# Single-residue edits to a minibinder against a nucleotidyl transferase domain-containing protein

The target is a nucleotidyl transferase domain-containing protein from the Parcubacteria group.

Target sequence: MIKKIVIFAGGRGTRMKDLSLDKPKHLIEVGGKPFLHHLLKNVSNAGFREIIMVTGYLSLKMEEFIRRYKKEFPFFSAVNQFELFGEEKYGTLMPLLAVKDIVKDEQFAAVMGDNLYSLDDLRNFQTLGDSYCYVGGYRVADPAKYGTIVAGEDNLLIRIDERNPNPVSNRINSGMYKFTPEIYEAAEKVGLSPRGEYEITDALSLLAKRQKVKVTDLKNFWLDFGKPEDVGKMTLFLKRNSLGK

Starting binder, the first template: MTKDQRVLKEFQGMNLKELEAKADELGKLMKRLKEEGGDPEDIKEAYIQLPQASVVYGKKLVEEQ

Co-folded model of the target and the binder:
């Protein structure tokens, strides 16, 4: 059983506009709680024994959140990626590198702190104890806005195509991962993407060339939380999804 | 056009009240199917459709302001 999960929560949330002027997007309230509380509830109920939050933007607000909810989420700790690497480098690869010296040779799950995942899918990723890295796939109607998954035989990942206007699949990268330590070797070889960011998907694509990454589809819901319209989206979803627990 | 695209287009034609009713319908369906042992594919379809309805709802809510 994989016992450690890393939550990538260092992003600025500029697309949230006025909703994130004085707080990170992860702490915008929906359904009477900060968004991150809903994610952590599912993560905690899945039975992870260590929950590592990687912070960055407005880290003092995130630290206040952690202290406020420490009794509810006692396996909870944080690392600040800006303290480790400064603010000049951007992208999802940075929080991955921030935990390297903490998780060391252990396998671990990882999720985006601005996405909502089901309890069942979090538990399923805890069972992925083999030597592969994993990417959680999710079927969507309009995949061009996302990283699209290209898979081969035996669910082996071939690559992830970021925001391809002519996507070859409707299966997107949900931001739920399971990592082995081999990801760090691939990460050292990643340069800037066309967006000017260091991206975890580029590291995964490099490792996939060695047939070390598999895809498994989420069996339950997935939603992102990054734009002002997502407040209404999440409010309706949380109210109607009695099965998400 | 895929099934997911047809479903999305259907939801885009709904108003806020219709989307709320649809989301309520899907939530109750998911609960019943899970409790009564429904077809896993029907459960999976509802789990895809409730987020889709919620996405359309969130977009329409900001557009009407």
């Amino acid at each position: 059983m994989i016992k450690k999960i890393v939550i990538f929560a260092g992003g600025r949330g500029t697309r949230m506009k006025d909703l994130s002027l004085d707080k990170p997007k992860h702490l915008i309230e929906v359904g009477g709680k900060p968004f991150l509380h809903h994610l952590l509830k599912n993560v905690s109920n899945a039975g992870f024994r260590e929950i590592i939050m990687v912070t960055g933007y407005l880290s003092l607000k995130m630290e206040e959140f952690i202290r406020r909810y420490k009794k509810e989420f006692p396996f909870f700790s944080a690392v600040n990626q800006f303290e480790l690497f400064g603010e000049e480098k951007y992208g999802t690869l940075m929080p991955l590198l921030a935990v390297k010296d903490i998780v060391k040779d252990e396998q671990f799950a990882a999720v985006m702190g601005d996405n909502l995942y089901s309890l069942d899918d979090l538990r399923n990723f805890q069972t992925l104890g083999d030597s592969y890295c994993y990417v959680g796939g999710y079927r969507v109607a309009d995949p061009a806005k996302y990283g699209t998954i290209v898979a081969g035989e035996d669910n082996l990942l071939i690559r992830i195509d970021e925001r391809n206007p002519n996507p070859v699949s409707n299966r997107i990268n949900s931001g739920m991962y399971k990592f082995t330590p081999e990801i760090y070797e691939a990460a050292e070889k990643v340069g800037l993407s066309p967006r000017g960011e260091y991206e975890i998907t580029d590291a995964l694509s490099l490792l996939a060339k060695r047939q070390k990454v598999k895809v498994t589809d989420l069996k339950n819901f997935w939603l992102d939380f990054g734009k002002p319209e997502d407040v209404g989206k999440m409010t309706l979803f949380l109210k109607r999804n009695s099965l998400g627990k | 056009m895929t099934k997911d695209q047809r479903v999305l287009k259907e939801f885009q034609g709904m108003n806020l009240k219709e989307l709320e009713a649809k989301a309520d319908e899907l939530g109750k369906l998911m609960k019943r199917l899970k409790e009564e042992g429904g077809d896993p594919e029907d459960i999976k379809e509802a789990y895809i459709q409730l987020p889709q309805a919620s996405v359309v709802y969130g977009k329409k809510l900001v557009e009407e302001q």

All structures and effects on binding described here are computed estimates, and none has been tested by experiment.

(1) Bearing the edit Val62 to Leu, the binder is predicted to bind less strongly than the template. Val62, in the binder's third helix, rests against target Glu229, whereas leucine meets target Phe75 in a shifted pose. Binder Gln5, Ala23 and Lys31 also lose contacts, suggesting that the longer side chain does not fit the original arrangement.

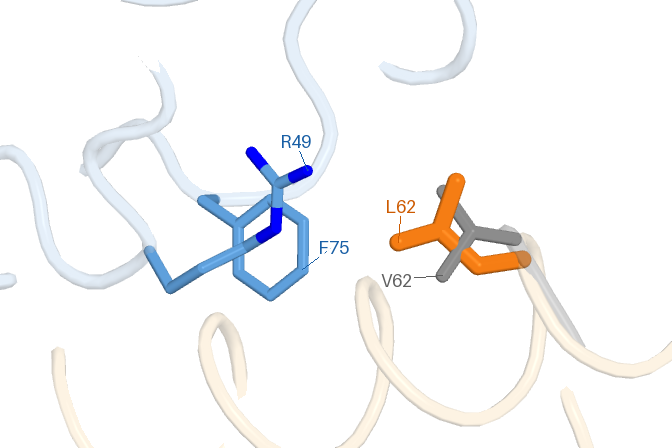
Val62 to Leu near target Arg49 and Phe75, with the template overlaid on the mutant's pose, the old side chain gray, the new one orange and target residues blue. Dashes in these pictures mark polar contacts in a single prediction; the text follows the consensus of the predictions, so the two can differ.

(2) The Leu8 to Val mutant is modelled as binding far less tightly than the template. Leu8, in the first helix, lies against target Ala141; with valine, the binder has no reliable placement. The shorter side chain may fail to reach this small nonpolar patch.

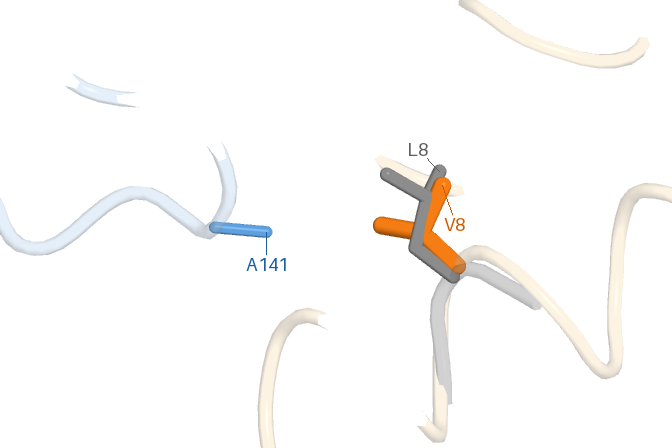
Leu8 to Val on the template's pose, beside target Ala141.

(3) In the Asp4 to Arg mutant, predicted recognition of the target is far poorer. Asp4, in the first helix, forms a salt bridge with target Arg139 and touches Ala141. No dependable complex emerges with arginine, plausibly because reversing the charge turns attraction into repulsion.

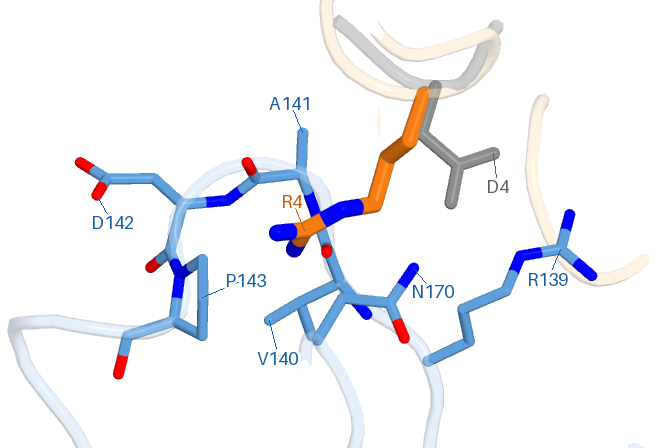
Asp4 to Arg on the template's pose, near target Arg139, Ala141 and Asp142.

(4) Should the binder carry Gln5 to Arg, its affinity is expected to fall sharply. Gln5, in the first helix, touches target Ala141 and hydrogen-bonds to its backbone. The mutant cannot be placed with confidence, perhaps because a longer, charged side chain cannot reproduce that bond's geometry.

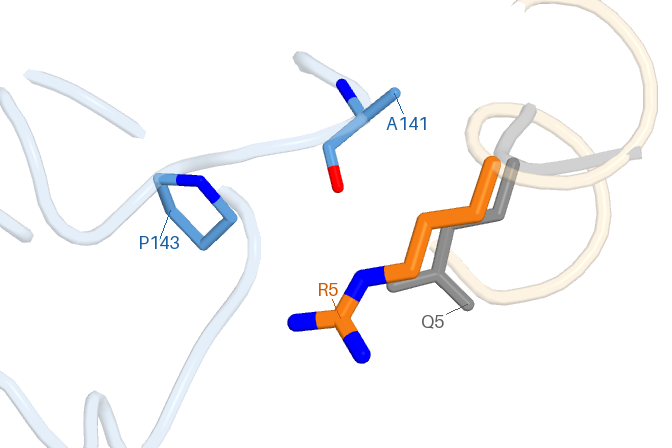
Gln5 to Arg on the template's pose, near target Ala141 and Pro143.

(5) For Tyr47 to Glu, the prediction is a large loss of affinity. Tyr47, in the third helix, lies against target Asn220 and hydrogen-bonds to it, while the mutant's binding mode is unresolved. Glutamate can accept hydrogen bonds, but it lacks the broad ring and its charge is probably costly to bury.

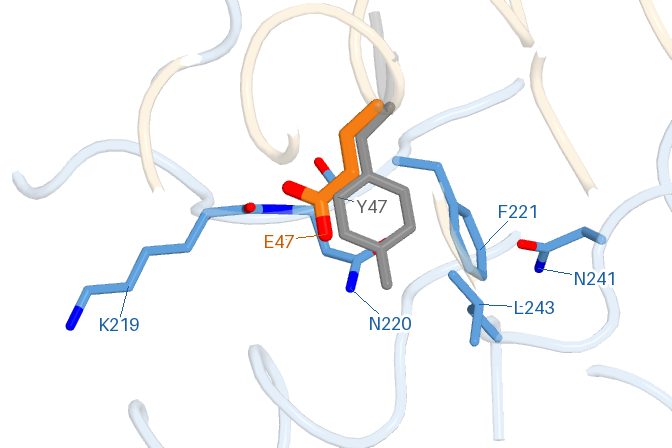
Tyr47 to Glu on the template's pose, near target Asn220, Phe221 and Asn241.

(6) Grafting Lys31 to Val onto the template greatly loosens its predicted grip. Lys31, in the second helix, leans on target Leu243, and with valine no convincing pose is found. Lysine's long hydrocarbon stem may supply a nonpolar contact that valine is too short to make.

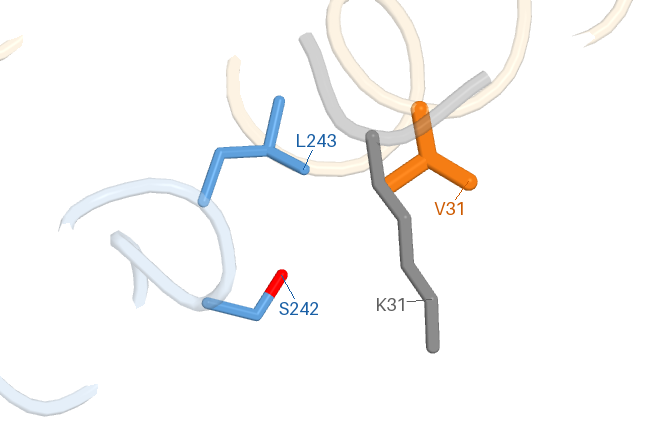
Lys31 to Val on the template's pose, near target Ser242 and Leu243.

(7) With Gln5 to Phe, the binder is predicted to bind far less strongly. Phenylalanine's side chain cannot make glutamine's hydrogen bond to the backbone of target Ala141, and the mutant's placement is uncertain. Together with the arginine mutant, this suggests a need for a polar group of modest size.

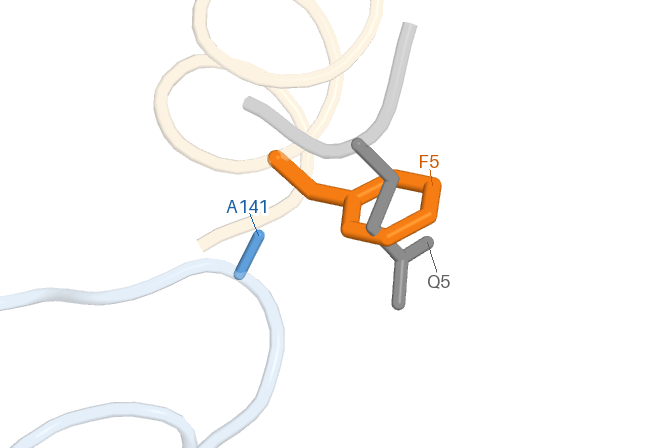
Gln5 to Phe, beside target Ala141.

(8) The Ser54 to His mutant is computed to bind far less tightly than the template. Ser54, in the third helix, sits against target Lys233, whereas histidine meets target Ser77 in a different pose. The ring probably needs more room than the original site offers.

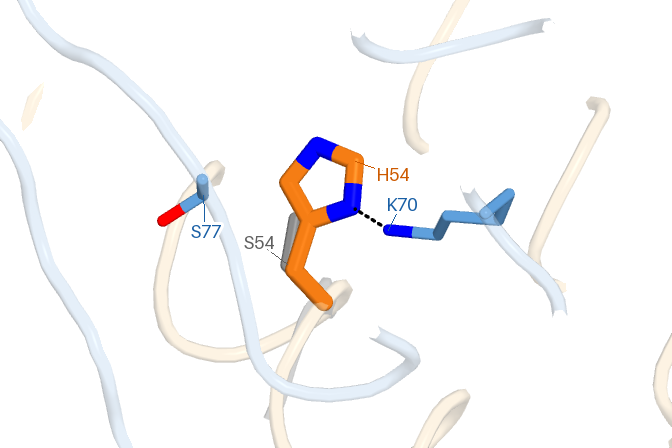
Ser54 to His near target Lys70 and Ser77, with the template overlaid on the mutant's pose.

(9) In the Gly58 to Lys mutant, modelled recognition is far poorer. Gly58, in the third helix, only grazes target Glu229, Gly232 and Lys233, and lysine leaves the binder without a trustworthy pose. Glycine may allow a close approach to this target helix that a long side chain would obstruct.

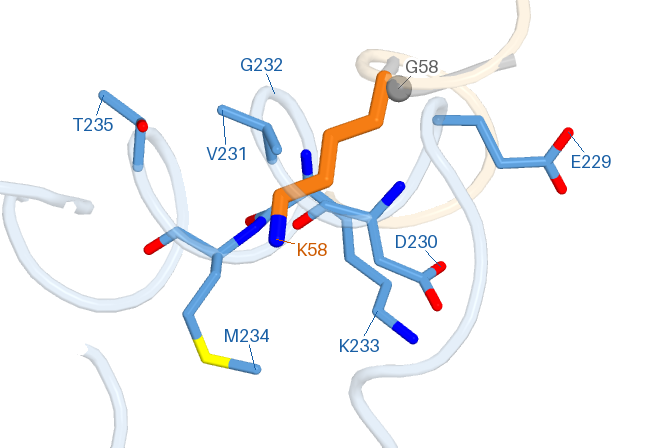
Gly58 to Lys on the template's pose, near target Glu229, Gly232 and Lys233.

(10) If the binder carries Pro51 to Ala, its affinity is expected to fall. Both residues, in the third helix, contact target Leu223 and Phe237. However, binder Tyr47 loses its hydrogen bond to target Asn220, and binder Ile48 its contact with target Arg139. The smaller residue may seat the helix differently.

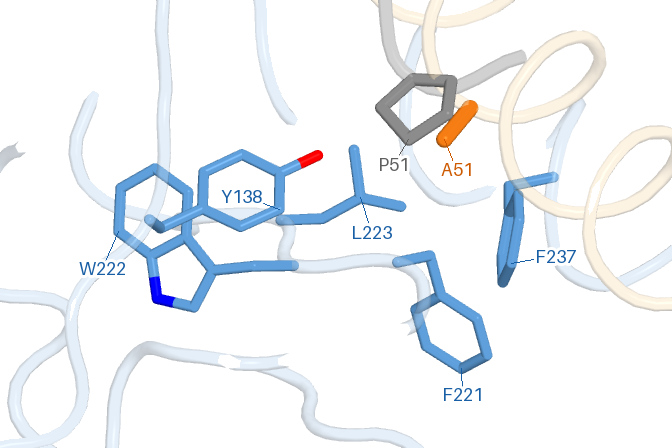
Pro51 to Ala, near target Phe221, Leu223 and Phe237.

(11) Leu50 to Val gives a large loss of predicted affinity. Leu50 reaches from the third helix to target Phe237, Arg240 and Asn241, while the mutant has no well-defined position on the target. Valine is shorter and less favorable in helices, and either property could contribute.

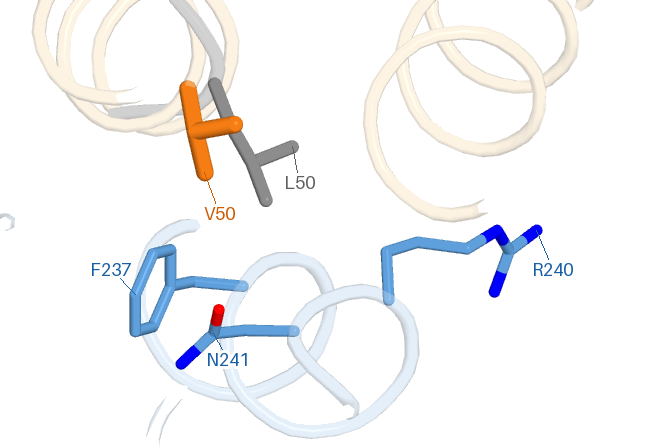
Leu50 to Val on the template's pose, near target Phe237, Arg240 and Asn241.

(12) Introducing Gly58 to Asn greatly weakens the template's modelled hold. Glycine's glancing contacts with target Glu229, Gly232 and Lys233 give way to an uncertain pose. Since neutral asparagine fares much as lysine does, crowding is a likelier explanation than charge.

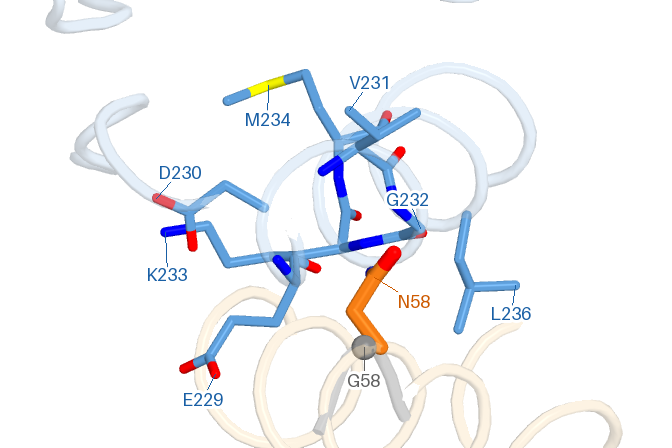
Gly58 to Asn on the template's pose, near target Glu229, Gly232 and Lys233.

(13) Bearing Leu8 to Ala, the binder is predicted to bind far less strongly. Leucine contacts target Ala141, whereas alanine, like valine, yields no reliable complex. Alanine suits helices well, so lost reach and nonpolar bulk seem the best explanation for both mutants.

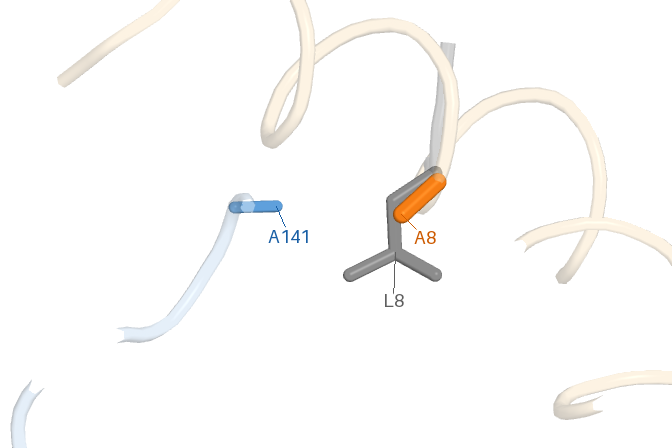
Leu8 to Ala on the template's pose, beside target Ala141.

(14) The Val55 to Ala mutant is modelled as binding far more tightly than the template. This third-helix position touches target Lys233 before and after, so the contacts alone do not explain the gain. Alanine may ease the approach to the target or stabilize the binder's helix. This mutant becomes the template.

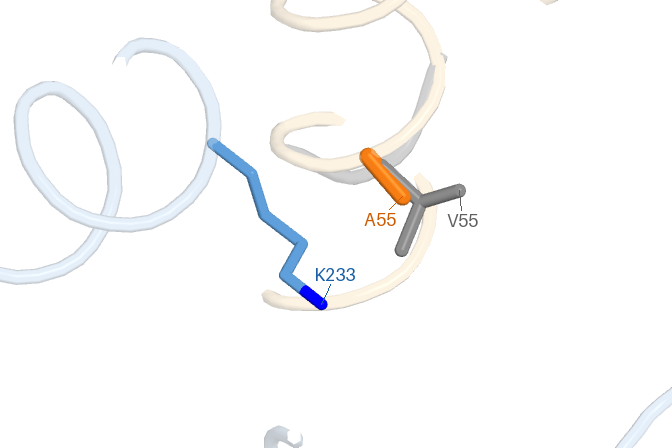
Val55 to Ala, beside target Lys233.

(15) In the Met30 to Ile mutant, predicted recognition is better. Met30, in the second helix, rests on target Asn241, whereas isoleucine merely brushes Leu243, so the benefit is probably indirect. Binder Lys34 gains a hydrogen bond to target Asn220 and a contact with Leu243. Binder Lys44 exchanges an unfavorable proximity to target Arg139 for a salt bridge with Asp217. These gains appear to outweigh the loss of binder Asp4's packing against target Arg139 and binder Tyr47's hydrogen bond to target Asn220. The template now carries both Ile30 and Ala55.

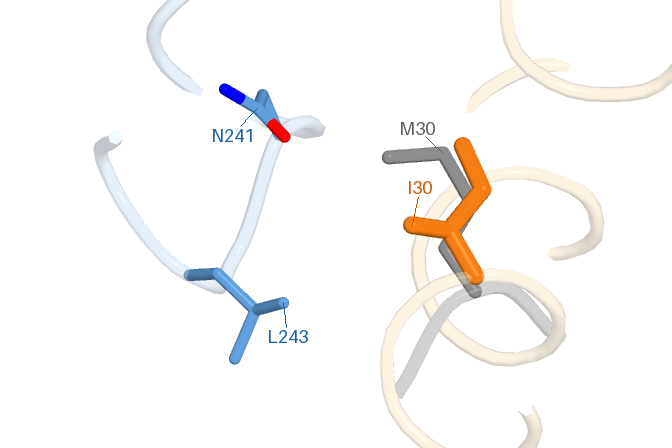
Met30 to Ile, near target Asn241 and Leu243.

(16) Should the binder carry Ala23 to Leu, its affinity is expected to drop steeply. Ala23, in the second helix, fits against target Leu236 and Arg240. Leucine only skims target Lys70 in a different pose, suggesting that it is too bulky for the original site.

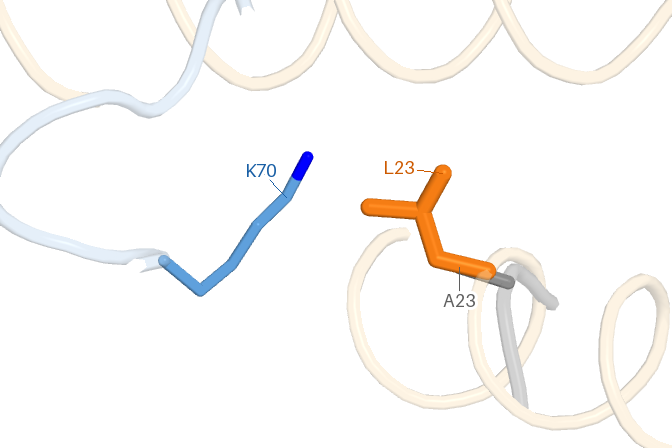
Ala23 to Leu near target Lys70, with the template overlaid on the mutant's pose.

(17) For Tyr47 to Trp, the prediction is a loss of affinity. In the current template, Tyr47 contacts target Asn220, Phe221, Phe237 and Asn241, with a hydrogen bond to Asn241 and a backbone hydrogen bond to Tyr138. Tryptophan keeps the packing and the backbone bond but bonds to Asn220 instead of Asn241. Binder Asp24 loses its salt bridge with target Arg240, and binder Lys34 its links to target Asn220 and Leu243, perhaps because the larger ring displaces the second helix.

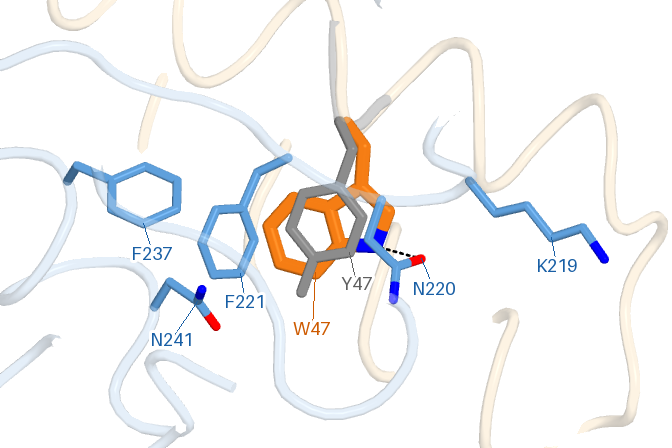
Tyr47 to Trp, near target Asn220, Phe221, Phe237 and Asn241.

(18) Grafting Pro51 to Ile onto the template leaves its predicted grip about the same. Isoleucine keeps proline's contacts with target Leu223 and Phe237 and adds Tyr138 and Phe221, while binder Lys44 gains contacts with target Tyr138, Leu218 and Lys219. However, binder Leu8 leaves target Ala141, and binder Lys34 loses its bonds to target Asp120 and Asn220. The changes seem to cancel, and the edit is not retained.

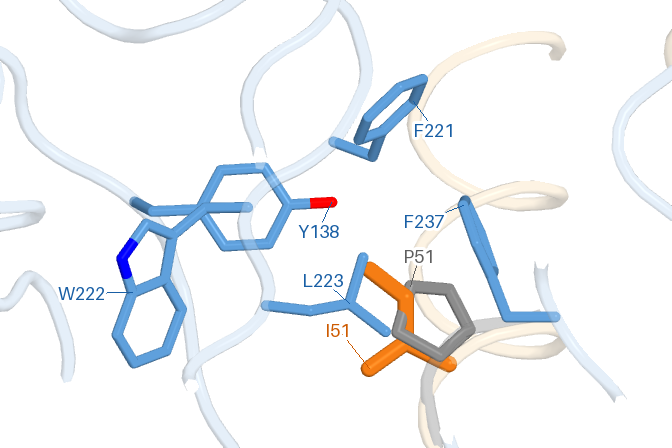
Pro51 to Ile, near target Tyr138, Phe221, Leu223 and Phe237.

The best design of the series combines Val55 to Ala with Met30 to Ile. Its interface is modelled with confidence, and it is predicted to bind far better than the starting binder.

Final sequence: MTKDQRVLKEFQGMNLKELEAKADELGKLIKRLKEEGGDPEDIKEAYIQLPQASAVYGKKLVEEQ

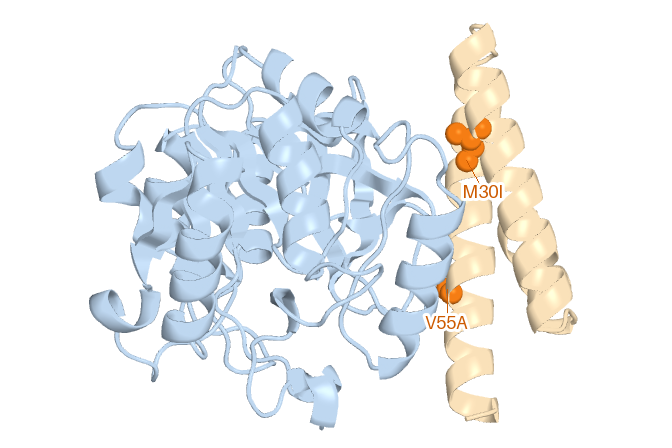
The whole final complex, with the target pale blue, the binder pale orange and the side chains of binder Ile30 and Ala55 as orange spheres.

The predictions favor a binder whose third helix combines substantial side chains with small ones. Tyr47 and Leu50 cover the surface around target Phe237 and Asn241, with tyrosine preferred to glutamate or tryptophan, and leucine to valine. Position 51 appears to need more nonpolar bulk than alanine offers, and proline and isoleucine serve about equally. Facing the target helix that bears Lys233 and Leu236, the smaller residue is favored in every comparison: binder Ala23, Ser54, Ala55, Gly58 and Val62.

At target Arg139 and Ala141, the models favor an acidic residue at binder position 4, a hydrogen-bonding glutamine at 5 and the reach of leucine at 8. Near target Leu243, they favor a long side chain at binder position 31 and isoleucine at 30, which is accompanied by new polar contacts from binder Lys34 and Lys44. The predictions argue against reversing the charge opposite target Arg139, shortening the interfacial leucines, or adding bulk where the helices approach closely.